# Side-chain replacements in a nanobody designed against human FRMD4A

The target was human FERM domain-containing protein 4A (FRMD4A), represented by a sequence that may cover only one domain. The modelled site combined β-strands bearing polar, charged and aromatic side chains with neighbouring helices.

Target sequence: RRCQVHLLDDRKLELLVQPKLLAKELLDLVASHFNLKEKEYFGIAFTDETGHLNWLQLDRRVLEHDFPKKSGPVVLYFCVRFYIESISYLKDNATIELFFLNAKSCIYKELIDVDSEVVFELASYILQEAKGDFSSNEVVRSDLKKLPALPTQALKEHPSLAYCEDRVIEHYKKLNGQTRGQAIVNYMSIVESLPTYGVHYYAVKDKQGIPWWLGLSYKGIFQYDYHDKVKPRKIFQWRQLENLYFREKKFSVEVHDPRRASVTRRTFGHSGIAVHTWYACPALIKSIWAMAISQHQFYLDRK

Starting nanobody (VHH) sequence: DVQLVESGGGLVQPGGSLRLSCAASGFTFSSYAVGWFRQAPGKEREFIGAISGSGGSTYYAVSEKGRFTISRDNSKNTLYLQMNSLRPEDTAVYYCAKSEYDIVYKVGGKTYYFDYWGQGTLVTVSS

Co-folded model of the target and the binder:
Amino acid sequence: RRCQVHLLDDRKLELLVQPKLLAKELLDLVASHFNLKEKEYFGIAFTDETGHLNWLQLDRRVLEHDFPKKSGPVVLYFCVRFYIESISYLKDNATIELFFLNAKSCIYKELIDVDSEVVFELASYILQEAKGDFSSNEVVRSDLKKLPALPTQALKEHPSLAYCEDRVIEHYKKLNGQTRGQAIVNYMSIVESLPTYGVHYYAVKDKQGIPWWLGLSYKGIFQYDYHDKVKPRKIFQWRQLENLYFREKKFSVEVHDPRRASVTRRTFGHSGIAVHTWYACPALIKSIWAMAISQHQFYLDRK
Amino acid sequence: DVQLVESGGGLVQPGGSLRLSCAASGFTFSSYAVGWFRQAPGKEREFIGAISGSGGSTYYAVSEKGRFTISRDNSKNTLYLQMNSLRPEDTAVYYCAKSEYDIVYKVGGKTYYFDYWGQGTLVTVSS
């Protein structure tokens, strides 16, 4: 079957995937392209028939996944699957570079909530990394047209492109003498501090039909008001979880809650367990379940 | 209506083996995780283990390592518990239970969410 793997460096890998090829073998092939050793942070994703993002399971054959029934190549994405609190924990420059490319893509595509002035500062680090020190206003304006540095939403919040460019220039002038490596570290330090960085969001409903965002990350499981992806209403740390369940349209977690010190007839064990349940279509619930298990396993492996 | 009927209990000598069965009806058996519990006289009901709807994943309580095996046959709507090397402290009423979920991922702790229970079958281990 023809497959097209979108890479983080704007390139695409075109290949014929044989029926026996394992997803792990495909990941190894893509990783070798980048001389990437720290493969555990990355995965290969696809959009399913319902429009939701899913990840290839490394122990399964690529062609056994439920791809959309469309003519043409199967479209796959190589991207960061497991985030960490800081790139300082990464051992290899190849890994850091890929995290940087991933973060730039997320900011440009407006997948991370970020204030305009922070976007302008981030753009200055993109310029320092790509072009070195500031030389002139005219060169910067030309470079900003060529680089995916300024997402559309940030531009719309201001009276002109020239205003935004001037703000970027003001930040950029302060960076004289920074190396490419230092610019990458400074860029990532800002992005890693943003509340929406590293969170996989899913639109769910409670038992009453009220919509919420459910966020899954290396920190745990987060519940957000539907209008606010930034400030979680509830946080379920991985260490607090007893069990995870799913069935058709529901996903549930059991957590320790010392304020709930009663024993129920339907539970077997000690008191203090609370259950939280969310609803979505079966395809999305499976995606939430798969991500929750994989994030929990990643949490255990890092301990 | 959901029904779970345990069978195969009885008197067995220490060191012996026994296989319990649980016949399920009134629901799509293969769609739900099922498990075994037991309750010794004067004690709380104790989790033994669970198996996913497909049978591909099993989970056992730490106390039952290596002696008990849970299996299911979805073509016969039957859950099994194979018990080996039985001890007098295994004397209990054994219950089959149905979860409202098809997979139970055990992160930690002792609390399990099951919505239907059988009437139980008595196992007595005595010389």
């Amino acid at each position: 079957r023809r497959c097209q793997v979108h890479l983080l460096d704007d390139r695409k890998l075109e290949l014929l995937v044989q029926p026996k090829l394992l997803a792990k073998e495909l990941l190894d092939l893509v990783a070798s392209h980048f001389n990437l050793k720290e493969k555990e942070y990355f995965g290969i994703a696809f959009t399913d028939e319902t429009g939701h993002l899913n990840w290839l399971q490394l122990d399964r054959r690529v062609l056994e996944h439920d791809f959309p029934k469309k003519s043409g190549p199967v479209v796959l994405y190589f991207c960061v699957r497991f985030y960490i609190e800081s790139i300082s924990y990464l051992k290899d420059n190849a890994t850091i570079e890929l995290f940087f490319l991933n973060a730039k893509s997320c900011i440009y595509k407006e997948l991370i909530d970020v204030d305009s002035e922070v976007v302008f500062e981030l753009a200055s680090y993109i310029l320092q990394e790509a072009k070195g020190d500031f030389s002139s206003n005219e060169v910067v304006r030309s470079d900003l047209k060529k680089l995916p540095a300024l997402p559309t939403q940030a531009l719309k919040e201001h009276p002109s492109l020239a205003y935004c460019e001037d703000r970027v220039i003001e930040h950029y002038k302060k960076l004289n003498g920074q190396t490419r490596g230092q610019a990458i570290v400074n860029y990532m330090s800002i992005v890693e501090s943003l509340p929406t960085y590293g969170v996989h969001y899913y639109a769910v409903k409670d038992k009453q039909g009220i919509p919420w965002w459910l966020g899954l990350s290396y920190k745990g499981i987060f519940q957000y008001d539907y209008h606010d992806k930034v400030k979680p209403r509830k946080i379920f740390q991985w260490r607090q979880l007893e069990n995870l369940y799913f069935r058709e349209k529901k996903f549930s977690v059991e957590v320790h809650d010392p304020r709930r010190a009663s024993v129920t007839r339907r539970t077997f064990g000690h008191s203090g367990i609370a259950v939280h349940t969310w609803y979505a279509c079966p395809a999305l619930i499976k995606s939430i379940w798969a991500m929750a298990i994989s994030q929990h396993q990643f949490y255990l492996d890092r301990k | 209506d959901v029904q779970l009927v345990e069978s195969g209990g009885g008197l067995v000598q220490p060191g012996g083996s026994l296989r319990l069965s649980c016949a399920a009806s009134g629901f799509t058996f293969s769609s739900y995780a099922v498990g075994w519990f037991r309750q010794a006289p004067g004690k709380e009901r104790e989790f033994i283990g669970a198996i996913s709807g497909s049978g591909g994943s099993t989970y056992y309580a730490v106390s039952e390592k290596g002696r008990f095996t849970i299996s299911r046959d979805n073509s016969k709507n039957t859950l099994y518990l194979q018990m080996n090397s039985l001890r007098p402290e295994d004397t209990a009423v054994y219950y089959c239970a149905k979860s409202e979920y098809d997979i139970v991922y055990k992160v930690g702790g002792k609390t399990y969410y099951f919505d239907y229970w059988g009437q139980g079958t008595l196992v007595t281990v005595s010389s």

Numbering runs sequentially along each chain and follows no antibody scheme. Structures and binding changes alike came from computational predictions of each variant's interface, not from measurements. Each variant was made from, and compared with, the best design at that point, called the baseline. The starting nanobody could not be placed reliably on the target.

## The binder's CDR3 loop

Variant 1, K110→R in CDR3, was predicted to be neutral, faring as poorly as the starting design. Arginine kept the positive charge while offering more hydrogen-bond donors, but neither design had a dependable binding mode. The replacement was not retained.

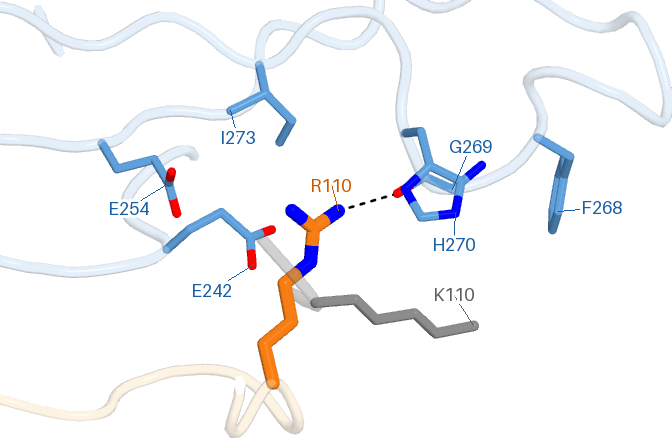
Binder K110→R with target E242, E254, H270 and I273, showing the old side chain in gray, the new one in orange and target residues in blue. In every panel, a dashed line is a polar contact in that particular model; only those that persist from model to model count as bonds in the text.

Variant 2, F114→M, outperformed the starting design in silico and became the baseline. A flexible, nonpolar side chain replaced a rigid ring near the end of CDR3. The nanobody's placement remained uncertain, so no contact could account for the gain.

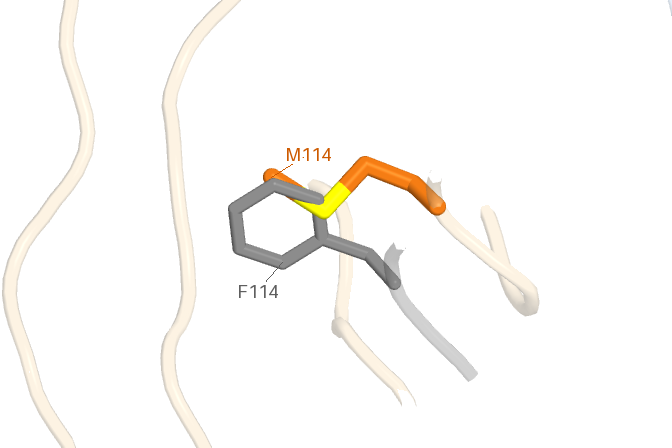
Binder F114→M, with no target residue near enough to be drawn.

Variant 3, I103→Y + K106→L + K110→R, was predicted to be deleterious and was dropped. It added an aromatic ring to CDR3 and removed a positive charge. Without a reliable structure before or after, the loss could not be traced to any one replacement.

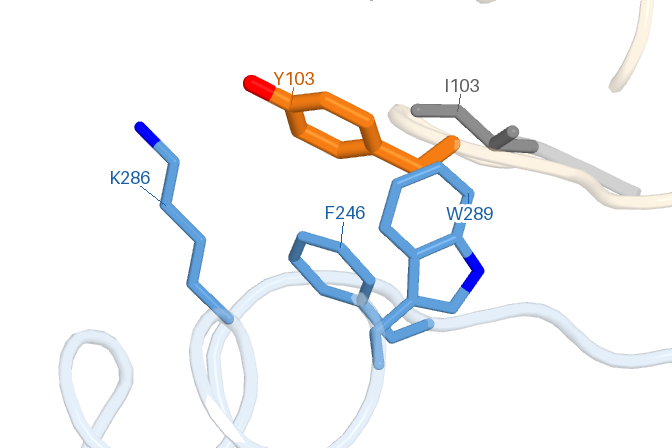
Binder I103→Y with target F246, K286 and W289.

Variant 4, V104→I + V107→I + K110→R, came out about level with the baseline in the prediction and was not kept. Each CDR3 valine grew by one carbon, yet the binding mode stayed unresolved. The individual effects may have been small or may have cancelled.

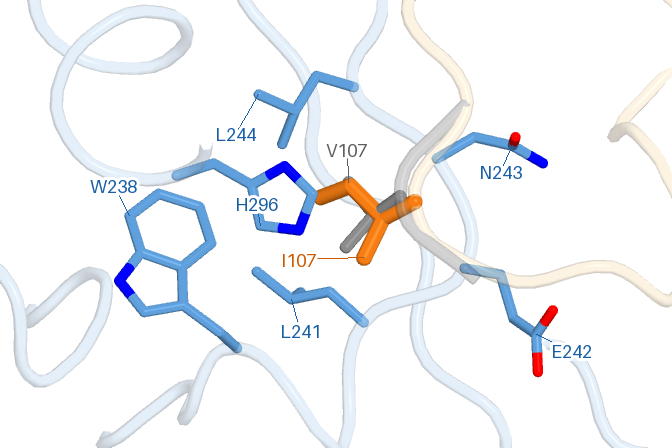
Binder V107→I with target W238, L241, L244 and H296.

Variant 5, Y105→T, was predicted to destabilize the complex and was discarded. A small, β-branched side chain replaced a large phenolic ring in mid-CDR3. The result suggested that the tyrosine was useful, although neither structure was certain enough to show how.

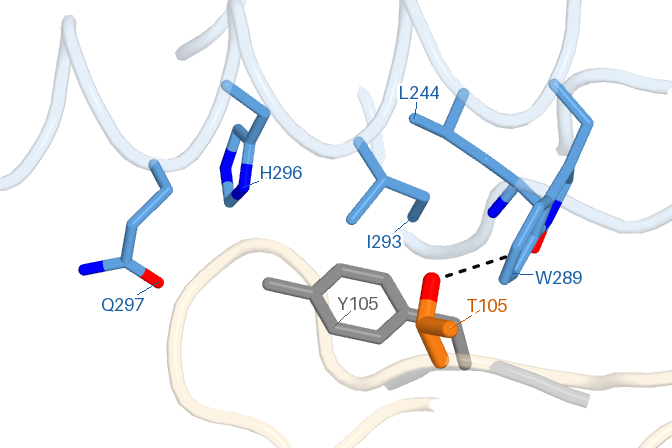
Binder Y105→T with target L244, W289, I293, H296 and Q297.

Variant 6 repeated K110→R alone, now alongside M114, and underperformed in silico. No trustworthy contacts were available to explain this, and lysine stayed. The contrast with variant 1 suggested that even a conservative replacement depended on the rest of the loop.

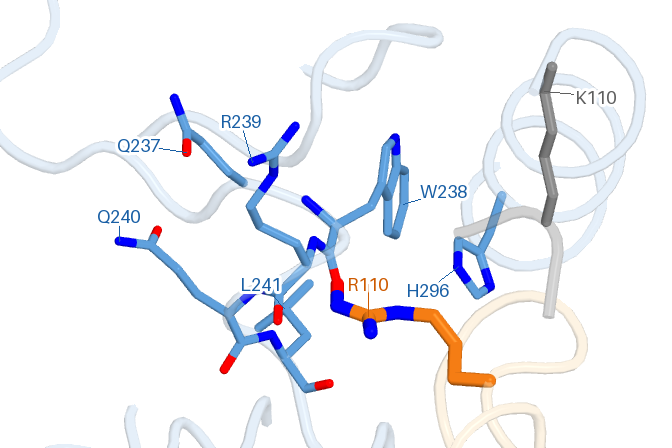
Binder K110→R, with the old binder overlaid on the new pose, near target W238, R239, Q240 and L241.

## The target's strands and neighbouring helices

Variant 7, V107→I + Y112→L, was predicted to stabilize the complex and became the baseline. For the first time, the nanobody adopted a well-defined position. Binder I107 nestled against target W238, L241, L244 and H296 and formed a main-chain hydrogen bond with target E242, while binder L112 rested on target N243.

The largely nonpolar patch plausibly suited isoleucine's extra carbon. However, V107→I had also been part of the neutral variant 4, and Y112→L was never tested alone, so the credit belonged to the pair.

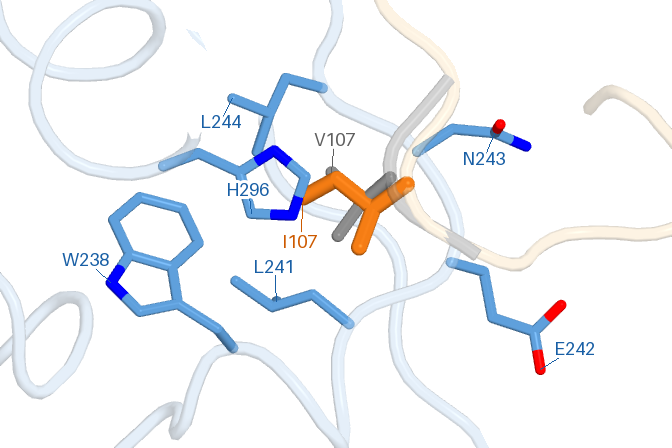
Binder V107→I with target W238, L241, E242, L244 and H296.

Variant 8, Y32→Q + Y101→I + Y105→F + L112→N, came out far behind in the prediction and was rejected. In the baseline, Y32 of the binder's CDR1 lay against target R247. Binder Y101 contacted target Y245, F246, K250 and S252, hydrogen-bonding to the serine. Binder Y105 paired its backbone with target L244, leaned on L244, W289, I293 and H296, and hydrogen-bonded to H296 and Q297.

The replacements removed two rings, took the hydroxyl from a third and made position 112 polar, and the defined binding mode disappeared. Lost aromatic packing and hydrogen bonding were a likely cause, but the four effects could not be separated.

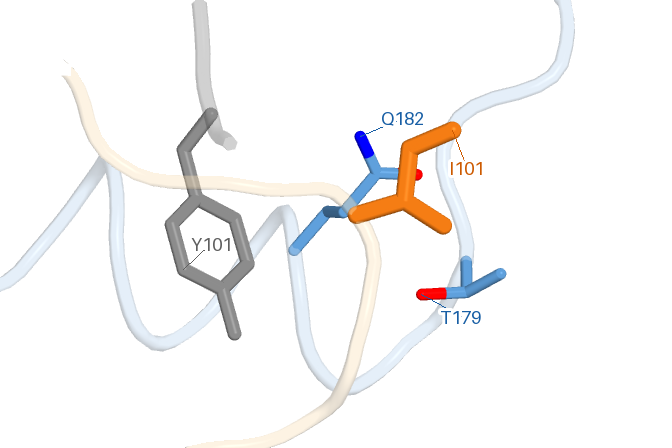
Binder Y101→I, with the old binder overlaid on the new pose, near target T179 and Q182.

## The polar surface around target E242, N243 and R247

Variant 9, A33→I + V104→L + K110→R + Y116→V, was predicted to be slightly beneficial, and all four replacements were carried forward. Binder L104 kept the valine's contact with target Y245 and also reached N243. Whereas binder K110 had lacked a consistent partner, R110 lay against target E242 and H256, forming a salt bridge and a backbone hydrogen bond with E242. Binder positions 33 (CDR1) and 116 (CDR3) made no lasting target contact before or after.

Elsewhere, binder D102 gained a salt bridge with target R247, and binder Y105 lost its hydrogen bond to target Q297. Binder G109 exchanged its main-chain pairing with target E242 for another hydrogen bond to that residue. The new charge pairs may have helped, but no replacement was isolated, and K110→R had never been beneficial alone.

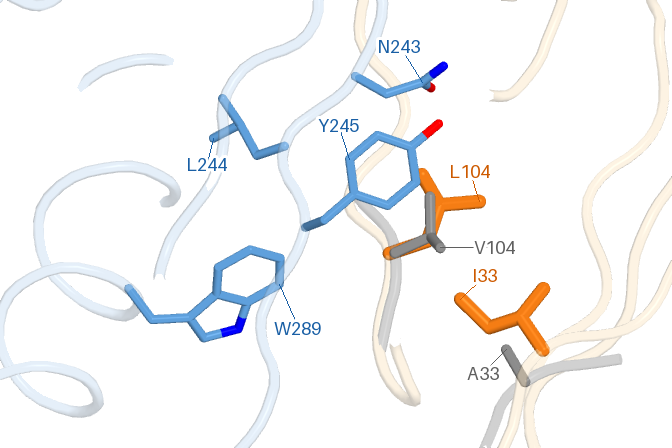
Binder V104→L + A33→I with target N243, L244, Y245 and W289.

Variant 10, S31→D + K98→R + L104→I, slightly underperformed in silico and was set aside. In the binder's CDR1, D31 preserved the serine's backbone hydrogen bond to target R247 and added a salt bridge. Binder I104 touched target N243 and Y245 as leucine had, and binder position 98 still had no regular partner. Binder Q39 gained contact with target F268, and binder G109 regained its main-chain pairing. These contacts did not explain the small loss, and an added salt bridge evidently did not guarantee a better prediction.

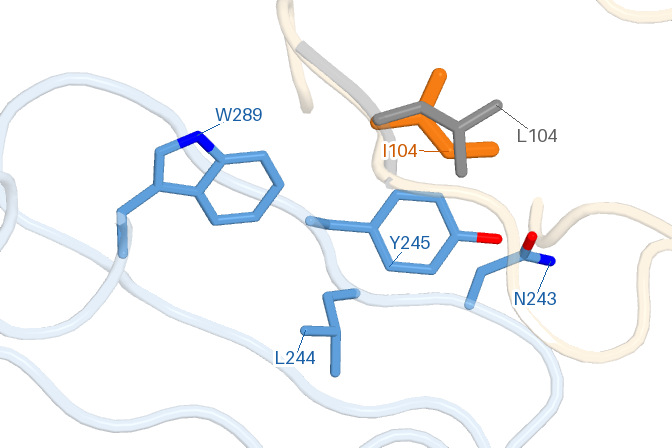
Binder L104→I with target N243, L244, Y245 and W289.

Variant 11, L104→I + T111→F, was predicted to be harmless but no better, leaving the baseline unchanged. Binder I104 again kept the same partners. Binder F111 retained the threonine's backbone hydrogen bond to target N243 and its contact with I273, and additionally touched E242. Binder G108 and G109 gained main-chain bonds with target L241 and E242, respectively. Position 111 thus appeared to tolerate a ring, perhaps because its hydrogen bond did not depend on the side chain.

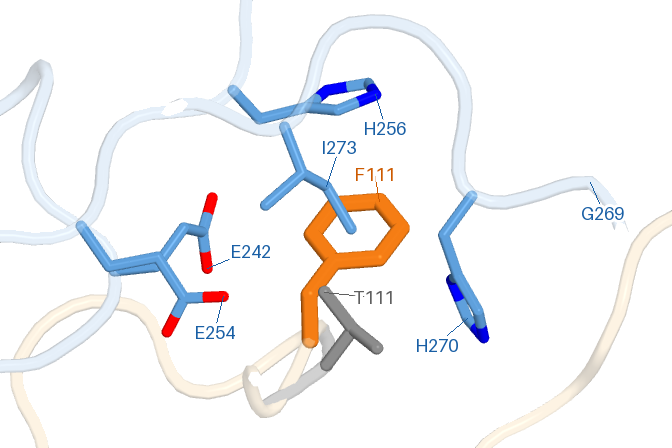
Binder T111→F with target E242, H256, H270 and I273.

## CDR3 side chains along target residues 242–245

Variant 12, Y105→L, was predicted to be strongly deleterious and was not adopted. The tyrosine had paired with the backbone of target L244, covered L244, W289, I293 and H296, and hydrogen-bonded to H296. With leucine, the nanobody could no longer be placed reliably. Together with the threonine of variant 5, this implied that neither a small polar nor an aliphatic side chain could stand in for the broad, hydroxyl-tipped ring.

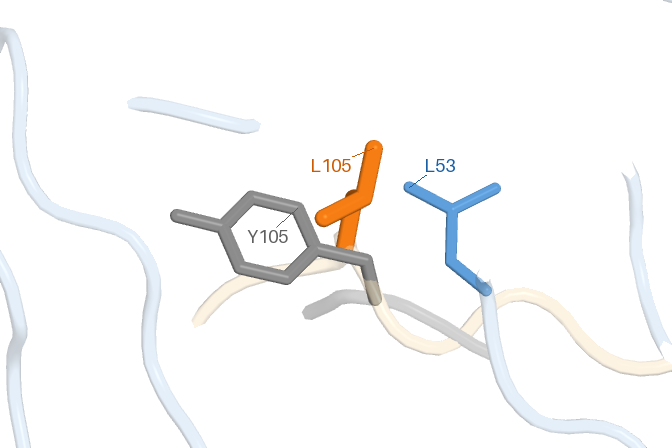
Binder Y105→L, with the old binder overlaid on the new pose, near target L53.

Variant 13, Y113→L, was predicted to be harmful, so the tyrosine remained. Binder L113 kept the backbone hydrogen bond to target Y245 and the contacts with Y245 and V275, but no longer reached H270. A new contact between binder E44 and target G269, and a restored bond from binder Y105 to target Q297, did not compensate. The longer, flatter tyrosine probably fitted this partly aromatic surface better.

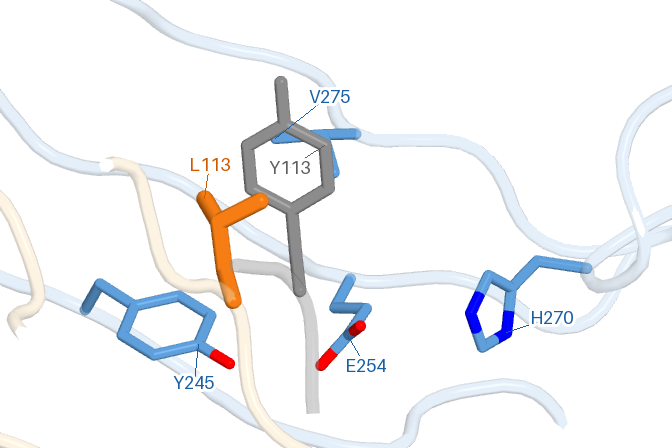
Binder Y113→L with target Y245, E254, H270 and V275.

Variant 14, K106→L, came out far ahead in the prediction and became the baseline. Both lysine and leucine only grazed target E242 and N243, so direct contacts did not explain the size of the gain. Nearby, binder T111 gained contact with target E242, and binder G109 recovered its main-chain bond to that residue, as it had without benefit in variants 10 and 11. Leucine may have favored a loop conformation suited to the target. The same replacement had been part of the deleterious variant 3, where its companions or the earlier baseline may have masked its value.

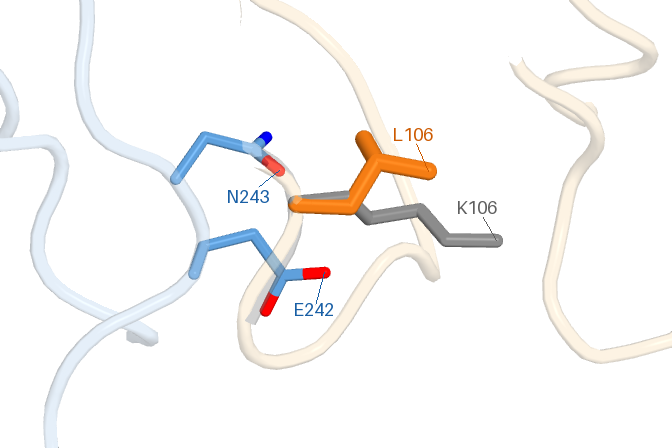
Binder K106→L with target E242 and N243.

## The interface as a whole

Variant 14 was the best design overall and far outperformed the starting nanobody in silico, with a confidently modelled interface. It carried A33→I + V104→L + K106→L + V107→I + K110→R + Y112→L + F114→M + Y116→V.

Final nanobody sequence: DVQLVESGGGLVQPGGSLRLSCAASGFTFSSYIVGWFRQAPGKEREFIGAISGSGGSTYYAVSEKGRFTISRDNSKNTLYLQMNSLRPEDTAVYYCAKSEYDILYLIGGRTLYMDVWGQGTLVTVSS

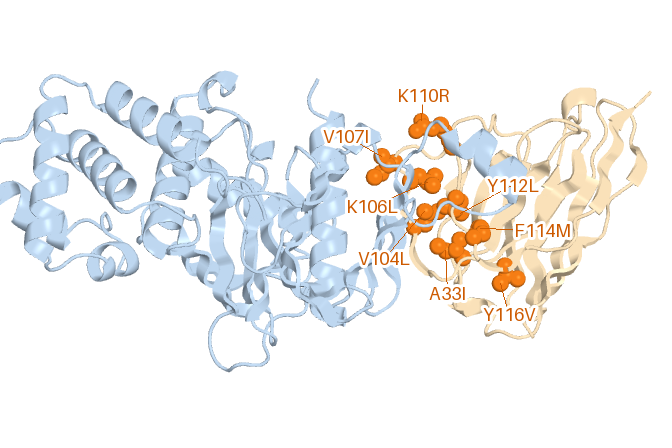
The final complex, with the target in pale blue, the binder in pale orange and side chains that differ from the start as orange spheres.

The predictions favored a CDR3 whose backbone hydrogen-bonded along target residues E242 to F246, with tyrosines at binder positions 101, 105 and 113. Single replacements supported Y105, against target W289, I293 and H296, and Y113, against target Y245 and V275. The case for Y101 rested on its contacts and one combined variant.

Aliphatic binder residues filled out the modelled interface: I103 on target F246 and W289, L104 and L112 on target Y245, and I107 on the target's W238, L241 and L244 patch. At the edges, binder E100, D102 and R110 paired with target K250, R247 and E242, respectively, although no individual benefit of these salt bridges was established. Leucine over lysine at binder position 106 and methionine over phenylalanine at 114 were each favored despite little or no target contact.

The predictions argued against trading the interface tyrosines for smaller side chains, and against assuming that an extra charge pair or a bulkier residue would improve a design.